The target is a TusA-related sulfurtransferase from the bacterium Clostridium gasigenes, and the sequence used here may be one domain of it. TusA-family proteins are small carriers that pass sulfur between enzymes by way of a conserved cysteine.

Target sequence: MILIDGRGLSCPQPVVLTKKGLVEDKKGIDILVDCNTAKQNIIRYCEGVGYKVTIESKDEDILLKIRK

The binder is an antibody Fv, a heavy-chain variable domain paired with a light-chain variable domain. Residues are numbered sequentially along each chain as shown.

Starting design: VH: QVQLVESGGGVVQPGRSLRLSCAASGFTFDVSDDHWVRQAPGKGLEWVAVIIKDEDIKYYADSVKGRFTISRDNSKNTLYLQMNSLRAEDTAVYYCARLEIPLKPDEPWRMIWGQGTMVTVSS VL: DIQMTQSPSTLSASVGDRVTITCRASQSIRLSLAWYQQKPGKAPKLLIYKASSLVSGVPLRFSGSGSGTEFTLTISSLQPDDFATYYCQQLDTPYTFGQGTKVEIK

Backbone model:
């Protein structure tokens, strides 16, 4: 399972990286983000295309585990 | 080798329009974040616009909102900047740049710049 | 719109000096900061992204630090090739450059 680092990016970039990652591995990916806006956008996108998202907090960082 | 080449610059009167092109060779624009950055003579860099994957995510600097439009034609490997209602303060060298943010965290960012095209807006 | 303020505007230094350039953001940009080098008549070159990550091929004498609103570019031992203008850029809410720092030979 690929881990993508989406921290330190502007609001749309973590969603774009998520889309690219799911093209590379349709079974799922993990992505690390550092703001709630990125988290909400990724959840909205992933649920809209049939993935489930599990969230783990690590200090100020947010790990999203995305699985079919 | 990957290269970006800008074209379409020139001398125009205030209120007129120009369209800049940025042709890519050695790759396509379909997977990148593409930018226009300008630099007035003797001045610093000013970010102008970005188009992020799928052309449905575009941002503009406040100084150009409503006047400039960024677009990309992946079939022609070309990035565009449509500049309307030009003002003297738009006089600058315009660079296109491609930013690639890799999926793997241990891979570095890559950024490729063109050589620039000069736009002069004067009476 | 996030304003980026660099200091100093111009810096005179000798080969071998430690050079420090600072960049302040008008609001927190977390780690969303890049540093660029530009020589006259050439396009900018990306040196550092995410505040402290070096682009491949950039000499190790360059380093970046900071988070939130205060960021620093350091050249540990200035070389002749390092005389240039340096820009910071925030990448948090679209993008804004600092005004630049020209590093000149003393």

The site combined several kinds of surface. A loop from target Arg7 to Pro12 ran through Gly8, Leu9 and Ser10. Beside it lay a helical face with greasy Val16 and Leu17, basic Lys19 and Lys20, and acidic Glu24. The strand residues Leu3, Ile4 and Asp5 formed one edge, and Asp34 added a negative charge nearby.

In the starting model, heavy-chain Leu103 sat against target Ile4, Leu17, Lys20 and Gly21, while heavy-chain Ile52, Ile57 and Tyr59 gathered on Pro12. Light-chain Arg30 paired with Asp34, and light-chain Lys50 paired with Asp5. None of these antibodies was ever made or tested in a laboratory: the structures and the binding outcomes alike are computed predictions. Each variant was compared with the baseline, meaning the best design up to that point.

The first variant was I57P/L103P, two heavy-chain mutations in CDR-H2 and CDR-H3. Its predicted binding was weaker, so the starting design remained the baseline. Ile57 had rested on target Pro12, and Leu103 had covered the greasy and helical patch around Leu17. The model did not place either proline reliably enough to say what replaced those contacts. A plausible reason is that proline, smaller and more rigid, filled the space less well, but the two mutations were not separated.

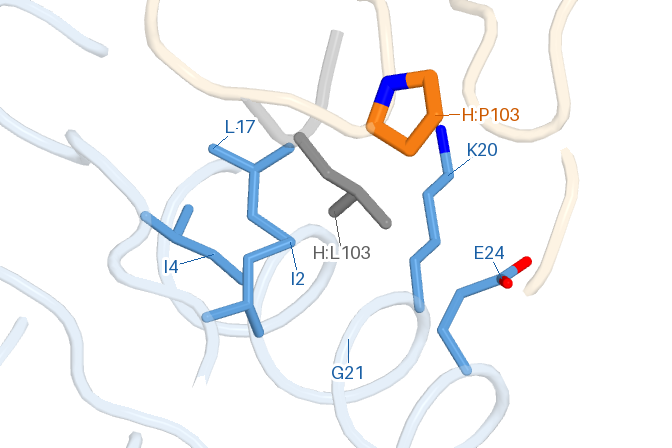
Heavy-chain L103P laid onto the earlier design's pose, with the old side chain in gray, the new one in orange and target residues Ile2, Ile4, Leu17, Lys20, Gly21 and Glu24 in blue. Dashes in these pictures mark polar contacts in a single prediction; the discussion ignores those that don't recur across predictions.

Next came the light-chain variant S32A/D92L, pairing a CDR-L1 mutation with one in CDR-L3. Predicted binding was about the same, and the baseline stood. Ser32 had lain against target Gly8, and Ala32 kept that contact. Asp92 had only grazed Ser10 and Cys11, whereas Leu92 formed a backbone-to-backbone hydrogen bond with Cys11. Light-chain Arg30 also gained a salt bridge with target Glu60, yet these additions brought no overall predicted gain.

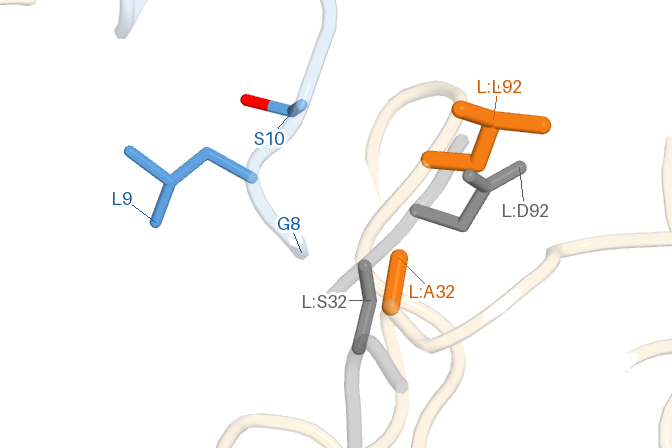
Light-chain S32A and D92L near target residues Gly8, Leu9 and Ser10.

The heavy-chain variant I101L exchanged one greasy CDR-H3 side chain for another of equal size. The modelled interaction was essentially unchanged in strength, so the mutation was not carried forward. Ile101 had made slight contact with target Leu9, Gln13 and Leu17, while Leu101 settled more firmly on Leu9 and Gln13. The likely reason for the small effect is that both side chains are greasy and similar in bulk.

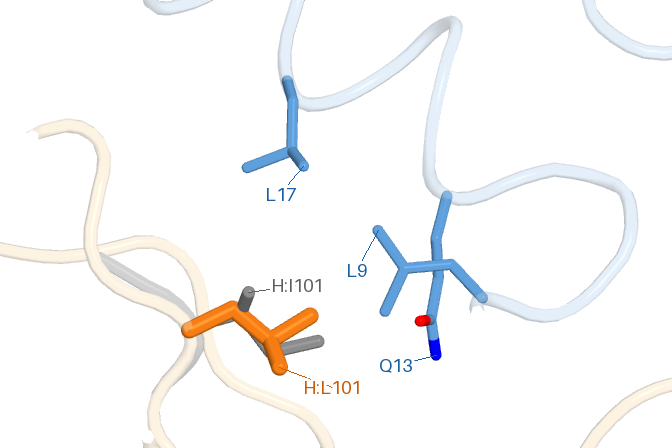
Heavy-chain I101L near target residues Leu9, Gln13 and Leu17.

In K104R/S32A, heavy-chain Lys104 in CDR-H3 became arginine and light-chain Ser32 became alanine. This variant was expected to be a stronger binder, and it became the new baseline. Its contacts did not explain why. Neither Lys104 nor Arg104 held a steady contact with the target, and residue 32 lay against Gly8 both before and after. Because the mutations arrived together, the predicted gain belongs to the pair.

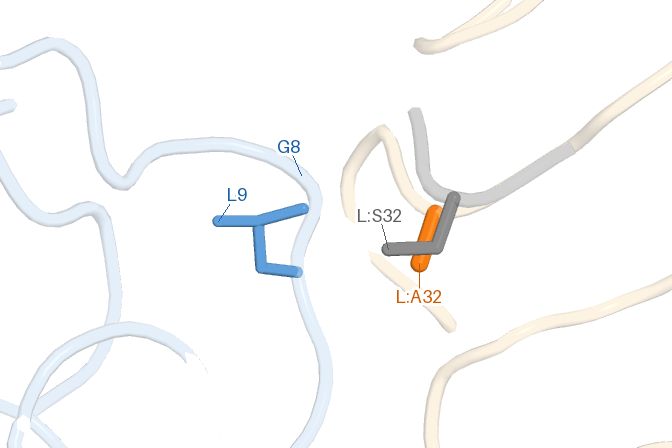
Light-chain S32A near target residues Gly8 and Leu9.

The light-chain mutation L31I, in CDR-L1, moved a branch point in a greasy side chain without changing its size. It was expected to help by a large margin, and Ile31 entered the baseline. Leu31 had brushed target Gly8 and Asp34; Ile31 sat squarely against Gly8. The model lost two other contacts, heavy-chain Val31 on Lys20 and light-chain Arg30 on Cys35. The closer fit on Gly8 may have outweighed them, though one contact is a thin explanation for so large an effect.

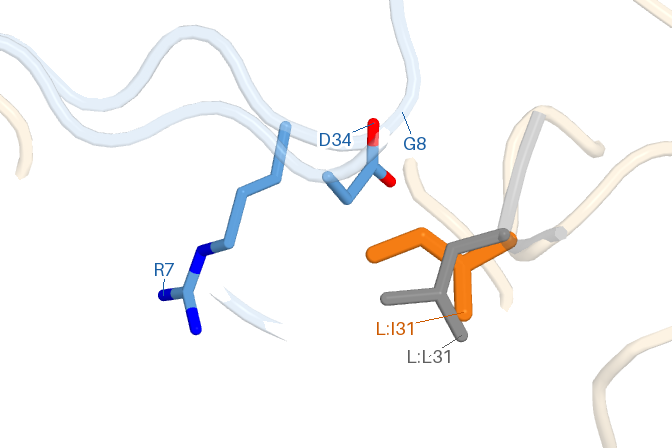
Light-chain L31I near target residues Arg7, Gly8 and Asp34.

The light-chain mutation Y95K replaced an aromatic residue in CDR-L3 with a charged, flexible one. Predicted binding was weaker, and Tyr95 was kept. Both Tyr95 and Lys95 only skimmed target Ser10, and heavy-chain Val31 even regained its contact with Lys20. The listed contacts therefore do not account for the loss. One possibility is that the aromatic ring mattered in a way that those contacts do not capture.

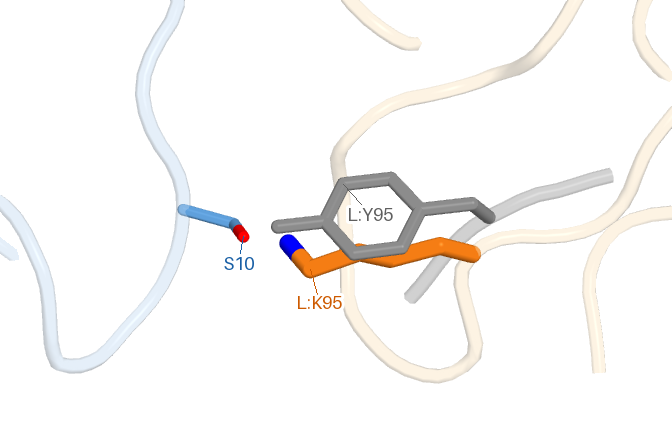
Light-chain Y95K near target residue Ser10.

The heavy-chain variant I101N put a polar amide where greasy Ile101 had been. It was expected to be a much weaker binder, and the baseline did not change. In the current baseline Ile101 lay against target Leu17, but Asn101 left that residue and made only light contact with Leu9 and Gln13. A new contact between heavy-chain Val31 and Lys20 did not make up the difference. The probable reason is polarity, since asparagine is a poor partner for a greasy leucine.

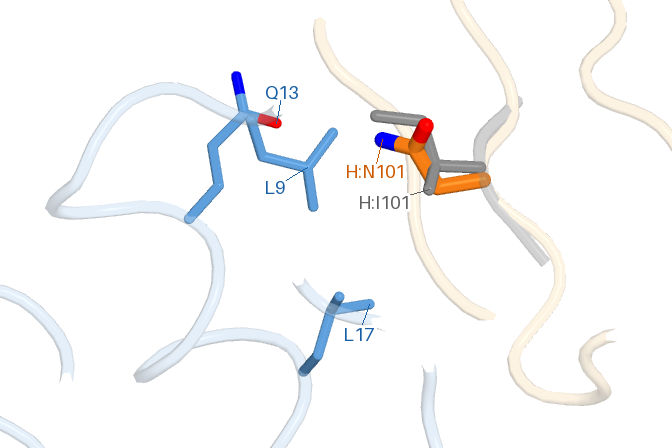
Heavy-chain I101N near target residues Leu9, Gln13 and Leu17.

With Y95L, light-chain Tyr95 became leucine, which is greasy but not aromatic. The mutation was expected to hurt badly, and it was dropped. Leu95 touched target Ser10 as lightly as Tyr95 had. The changes appeared nearby: Arg30 lost its side-chain hydrogen bond to the backbone of Leu9, and Ile31 lost its contact with Gly8. Lysine and leucine have little in common except that neither has an aromatic ring, which fits the idea that the ring was useful here.

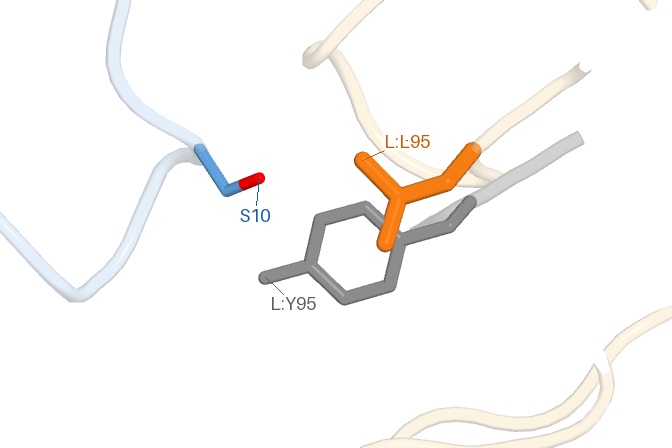
Light-chain Y95L near target residue Ser10.

The light-chain mutation D92L was then tried by itself on the current baseline. The modelled interaction got weaker, so Asp92 stayed. Asp92 had made slight contact with target Ser10 and Cys11; Leu92 touched those two and Leu9, also slightly. Heavy-chain Val31 gained a contact with Lys20, but light-chain Arg30 lost its hydrogen bond to the backbone of Leu9. Losing that polar contact may have contributed, while the greasy side chain found no firm contact of its own.

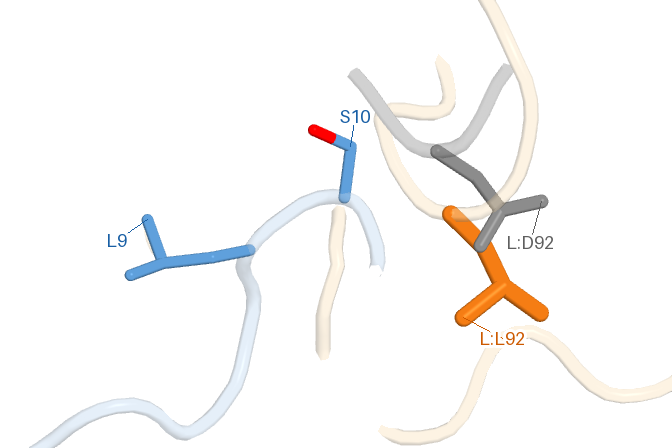
Light-chain D92L near target residues Leu9 and Ser10.

The variant A32S/D92L restored the original serine at light-chain position 32 alongside leucine at position 92. Predicted binding was again weaker than that of the baseline, and neither mutation was adopted. Ser32 stayed against target Gly8 and added a side-chain hydrogen bond to its backbone. Leu92 made only slight contacts, and Arg30 once more lost its bond to the backbone of Leu9. D92L alone had also been unfavorable, so this result does not show whether Ser32 carried a cost.

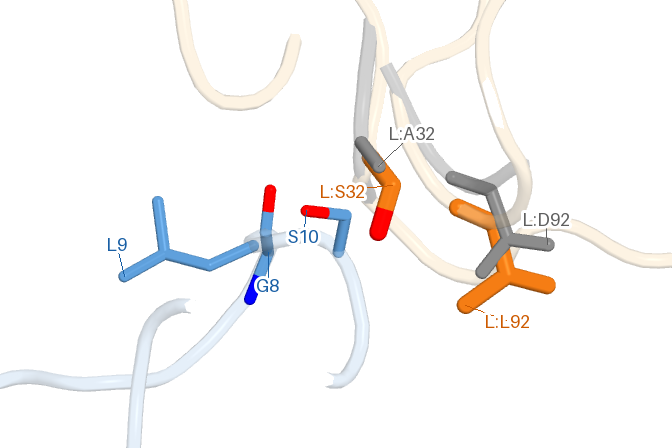
Light-chain A32S and D92L near target residues Gly8, Leu9 and Ser10.

The heavy-chain mutation L103R placed a long, positively charged side chain at the center of the CDR-H3 contact. It was expected to be a far weaker binder, and Leu103 was retained. Leu103 had covered target Ile4, Leu17, Lys20, Gly21 and Glu24. Arg103 formed a salt bridge with Glu24 and still touched Lys20, but gave up Ile4, Leu17 and Gly21. Light-chain Ile31 and Lys50 lost contacts too. One new charge pair probably could not repay the lost greasy contact.

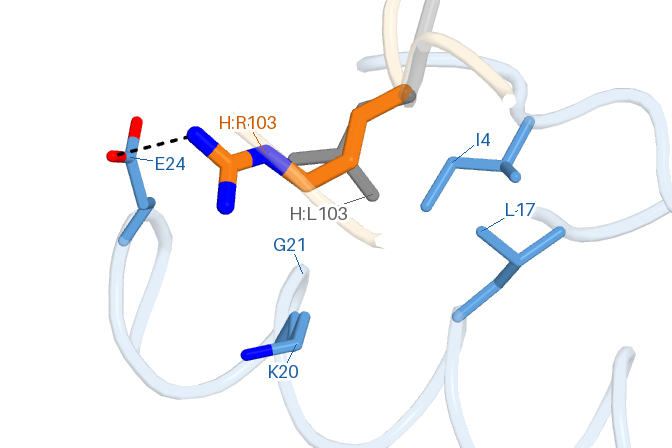
Heavy-chain L103R near target residues Ile4, Leu17, Lys20, Gly21 and Glu24.

The light-chain variant A32V enlarged the small CDR-L1 side chain facing Gly8. Its predicted binding was much weaker, so Ala32 remained. Val32 kept the contact with target Gly8 and reached Leu9 as well, which shows that more contact is not always better. Meanwhile Lys50 lost a side-chain hydrogen bond to the backbone of Asp5. The extra bulk may have disturbed the surrounding fit.

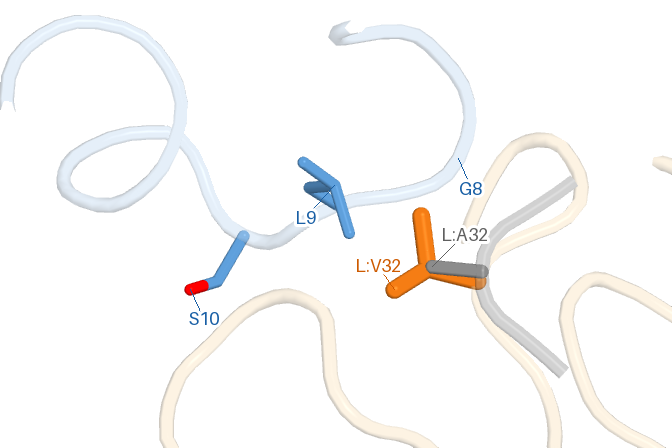
Light-chain A32V near target residues Gly8, Leu9 and Ser10.

The variant D33E/K53E changed two heavy-chain residues, lengthening an acid in CDR-H1 and reversing a charge in CDR-H2. Predicted binding was level with the baseline, which was left as it was. Glu33 kept the hydrogen bond to target Gln13 that Asp33 had made, and also lay against that residue. Lys53 had rested on Lys20 despite their like charges; Glu53 made a salt bridge with Lys20 and touched Val16. Heavy-chain Val31 gained contacts as well, but none of this produced a predicted advantage.

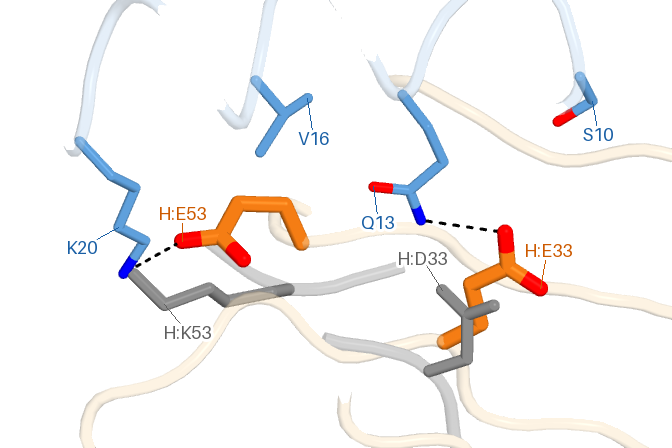
Heavy-chain K53E and D33E near target residues Ser10, Gln13, Val16 and Lys20.

In I101F/I31L, heavy-chain Ile101 became a larger aromatic residue and light-chain Ile31 went back to leucine. This variant was expected to bind much more weakly, and it was set aside. Phe101 lay on target Leu9 and Gln13 but no longer on Leu17, while Leu31 only grazed Gly8 and Asp34. The loss at position 31 mirrors the large gain predicted when Ile31 was introduced, so that reversal probably contributed. How much Phe101 added cannot be told.

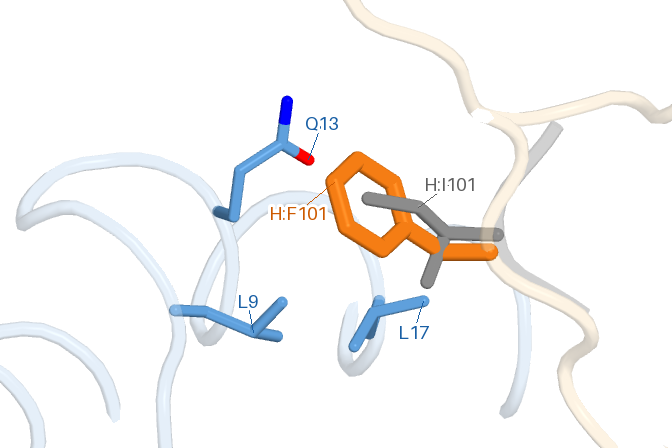
Heavy-chain I101F near target residues Leu9, Gln13 and Leu17.

The heavy-chain mutation P105I exchanged a proline late in CDR-H3 for a greasy, branched residue. Predicted binding was stronger, and Ile105 joined the baseline. Pro105 had made only slight contact with target Leu3 and Asp5. Ile105 sat firmly on both and formed a backbone-to-backbone hydrogen bond with Leu3. Light-chain Lys50 lost hydrogen bonds to the backbones of Asp5 and Arg7, but the new contacts along the strand plausibly outweighed them.

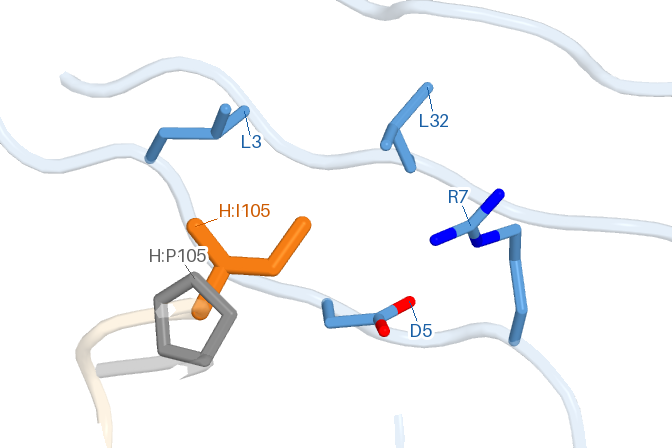
Heavy-chain P105I near target residues Leu3, Asp5, Arg7 and Leu32.

The heavy-chain variant D54E lengthened an acidic CDR-H2 side chain by one carbon. It was expected to make no real difference, and Asp54 was kept. Both Asp54 and Glu54 formed a salt bridge with target Lys20. The preserved negative charge is the likely reason for the similar result.

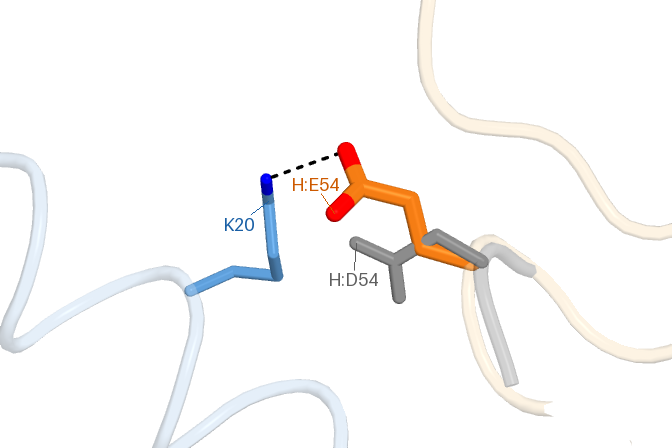
Heavy-chain D54E near target residue Lys20.

Finally, light-chain D92L was tested again, now with Ile105 in the baseline. The mutation was still expected to hurt, and the baseline held. Asp92 had touched only target Ser10, and lightly; Leu92 spread slight contacts over Leu9, Ser10 and Cys11. That wider but loose contact brought no predicted benefit, and the contacts do not show where the loss arose.

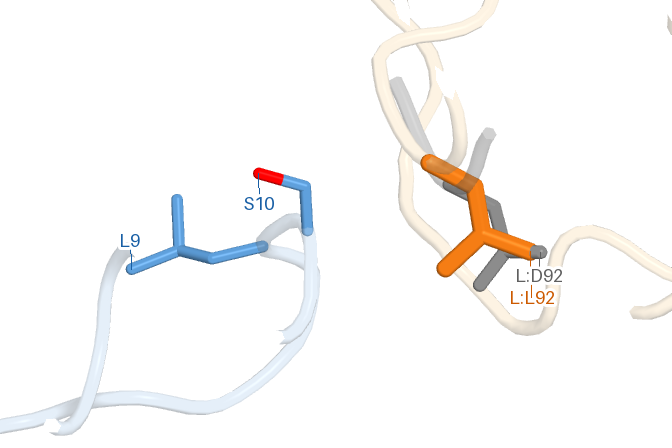
Light-chain D92L near target residues Leu9 and Ser10.

The best design overall was therefore the baseline that included P105I. It differed from the start by heavy-chain K104R and P105I and light-chain L31I and S32A, and its predicted binding was far stronger than the starting design's.

Final design: VH: QVQLVESGGGVVQPGRSLRLSCAASGFTFDVSDDHWVRQAPGKGLEWVAVIIKDEDIKYYADSVKGRFTISRDNSKNTLYLQMNSLRAEDTAVYYCARLEIPLRIDEPWRMIWGQGTMVTVSS VL: DIQMTQSPSTLSASVGDRVTITCRASQSIRIALAWYQQKPGKAPKLLIYKASSLVSGVPLRFSGSGSGTEFTLTISSLQPDDFATYYCQQLDTPYTFGQGTKVEIK

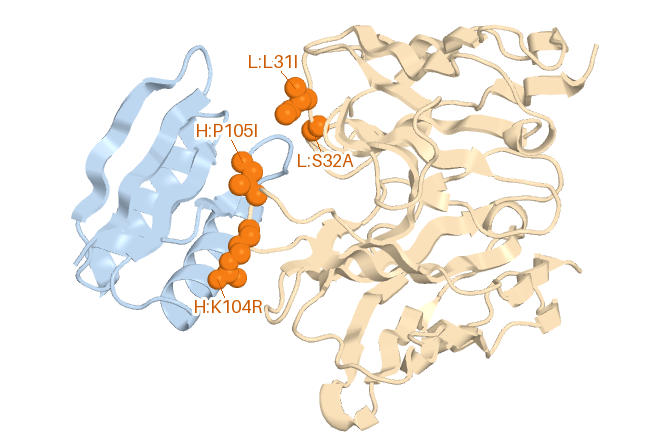
The whole final complex, with the target in pale blue, the binder in pale orange and the side chains that differ from the start as orange spheres.

For this target, the predictions favored a greasy CDR-H3 center with charged residues around it. Heavy-chain Leu103 covered Leu17, Lys20 and Gly21, and arginine there was costly; proline also fared worse, though only alongside I57P. Position 101 suited a greasy aliphatic residue: isoleucine and leucine were nearly equal in the starting design, asparagine was much worse, and phenylalanine was never tested alone. At position 105, isoleucine was favored over proline along the Leu3 and Asp5 strand. Arg104 formed a salt bridge with Glu24 in the final model, but its share of the earlier gain remains tied to S32A.

Around Lys20 and Gln13, the heavy chain did well with acids. Asp54 and Glu54 performed alike, and the joint change to Glu33 and Glu53 was tolerated without a gain. Heavy-chain Ile57 and Tyr59 supplied contact with Pro12.

On the light chain, the Gly8 surface favored isoleucine at position 31 and a small residue at position 32, where valine was much worse. Tyr95 was best left aromatic, and Asp92 was best not replaced by leucine in the improved designs, even though its own contacts were slight. Arg30 and Lys50 matched the negative charges of Asp34 and Asp5, although neither was itself varied. The main things to avoid were a polar or charged residue in the greasy center, extra bulk against Gly8, and the assumption that a new contact must mean stronger predicted binding.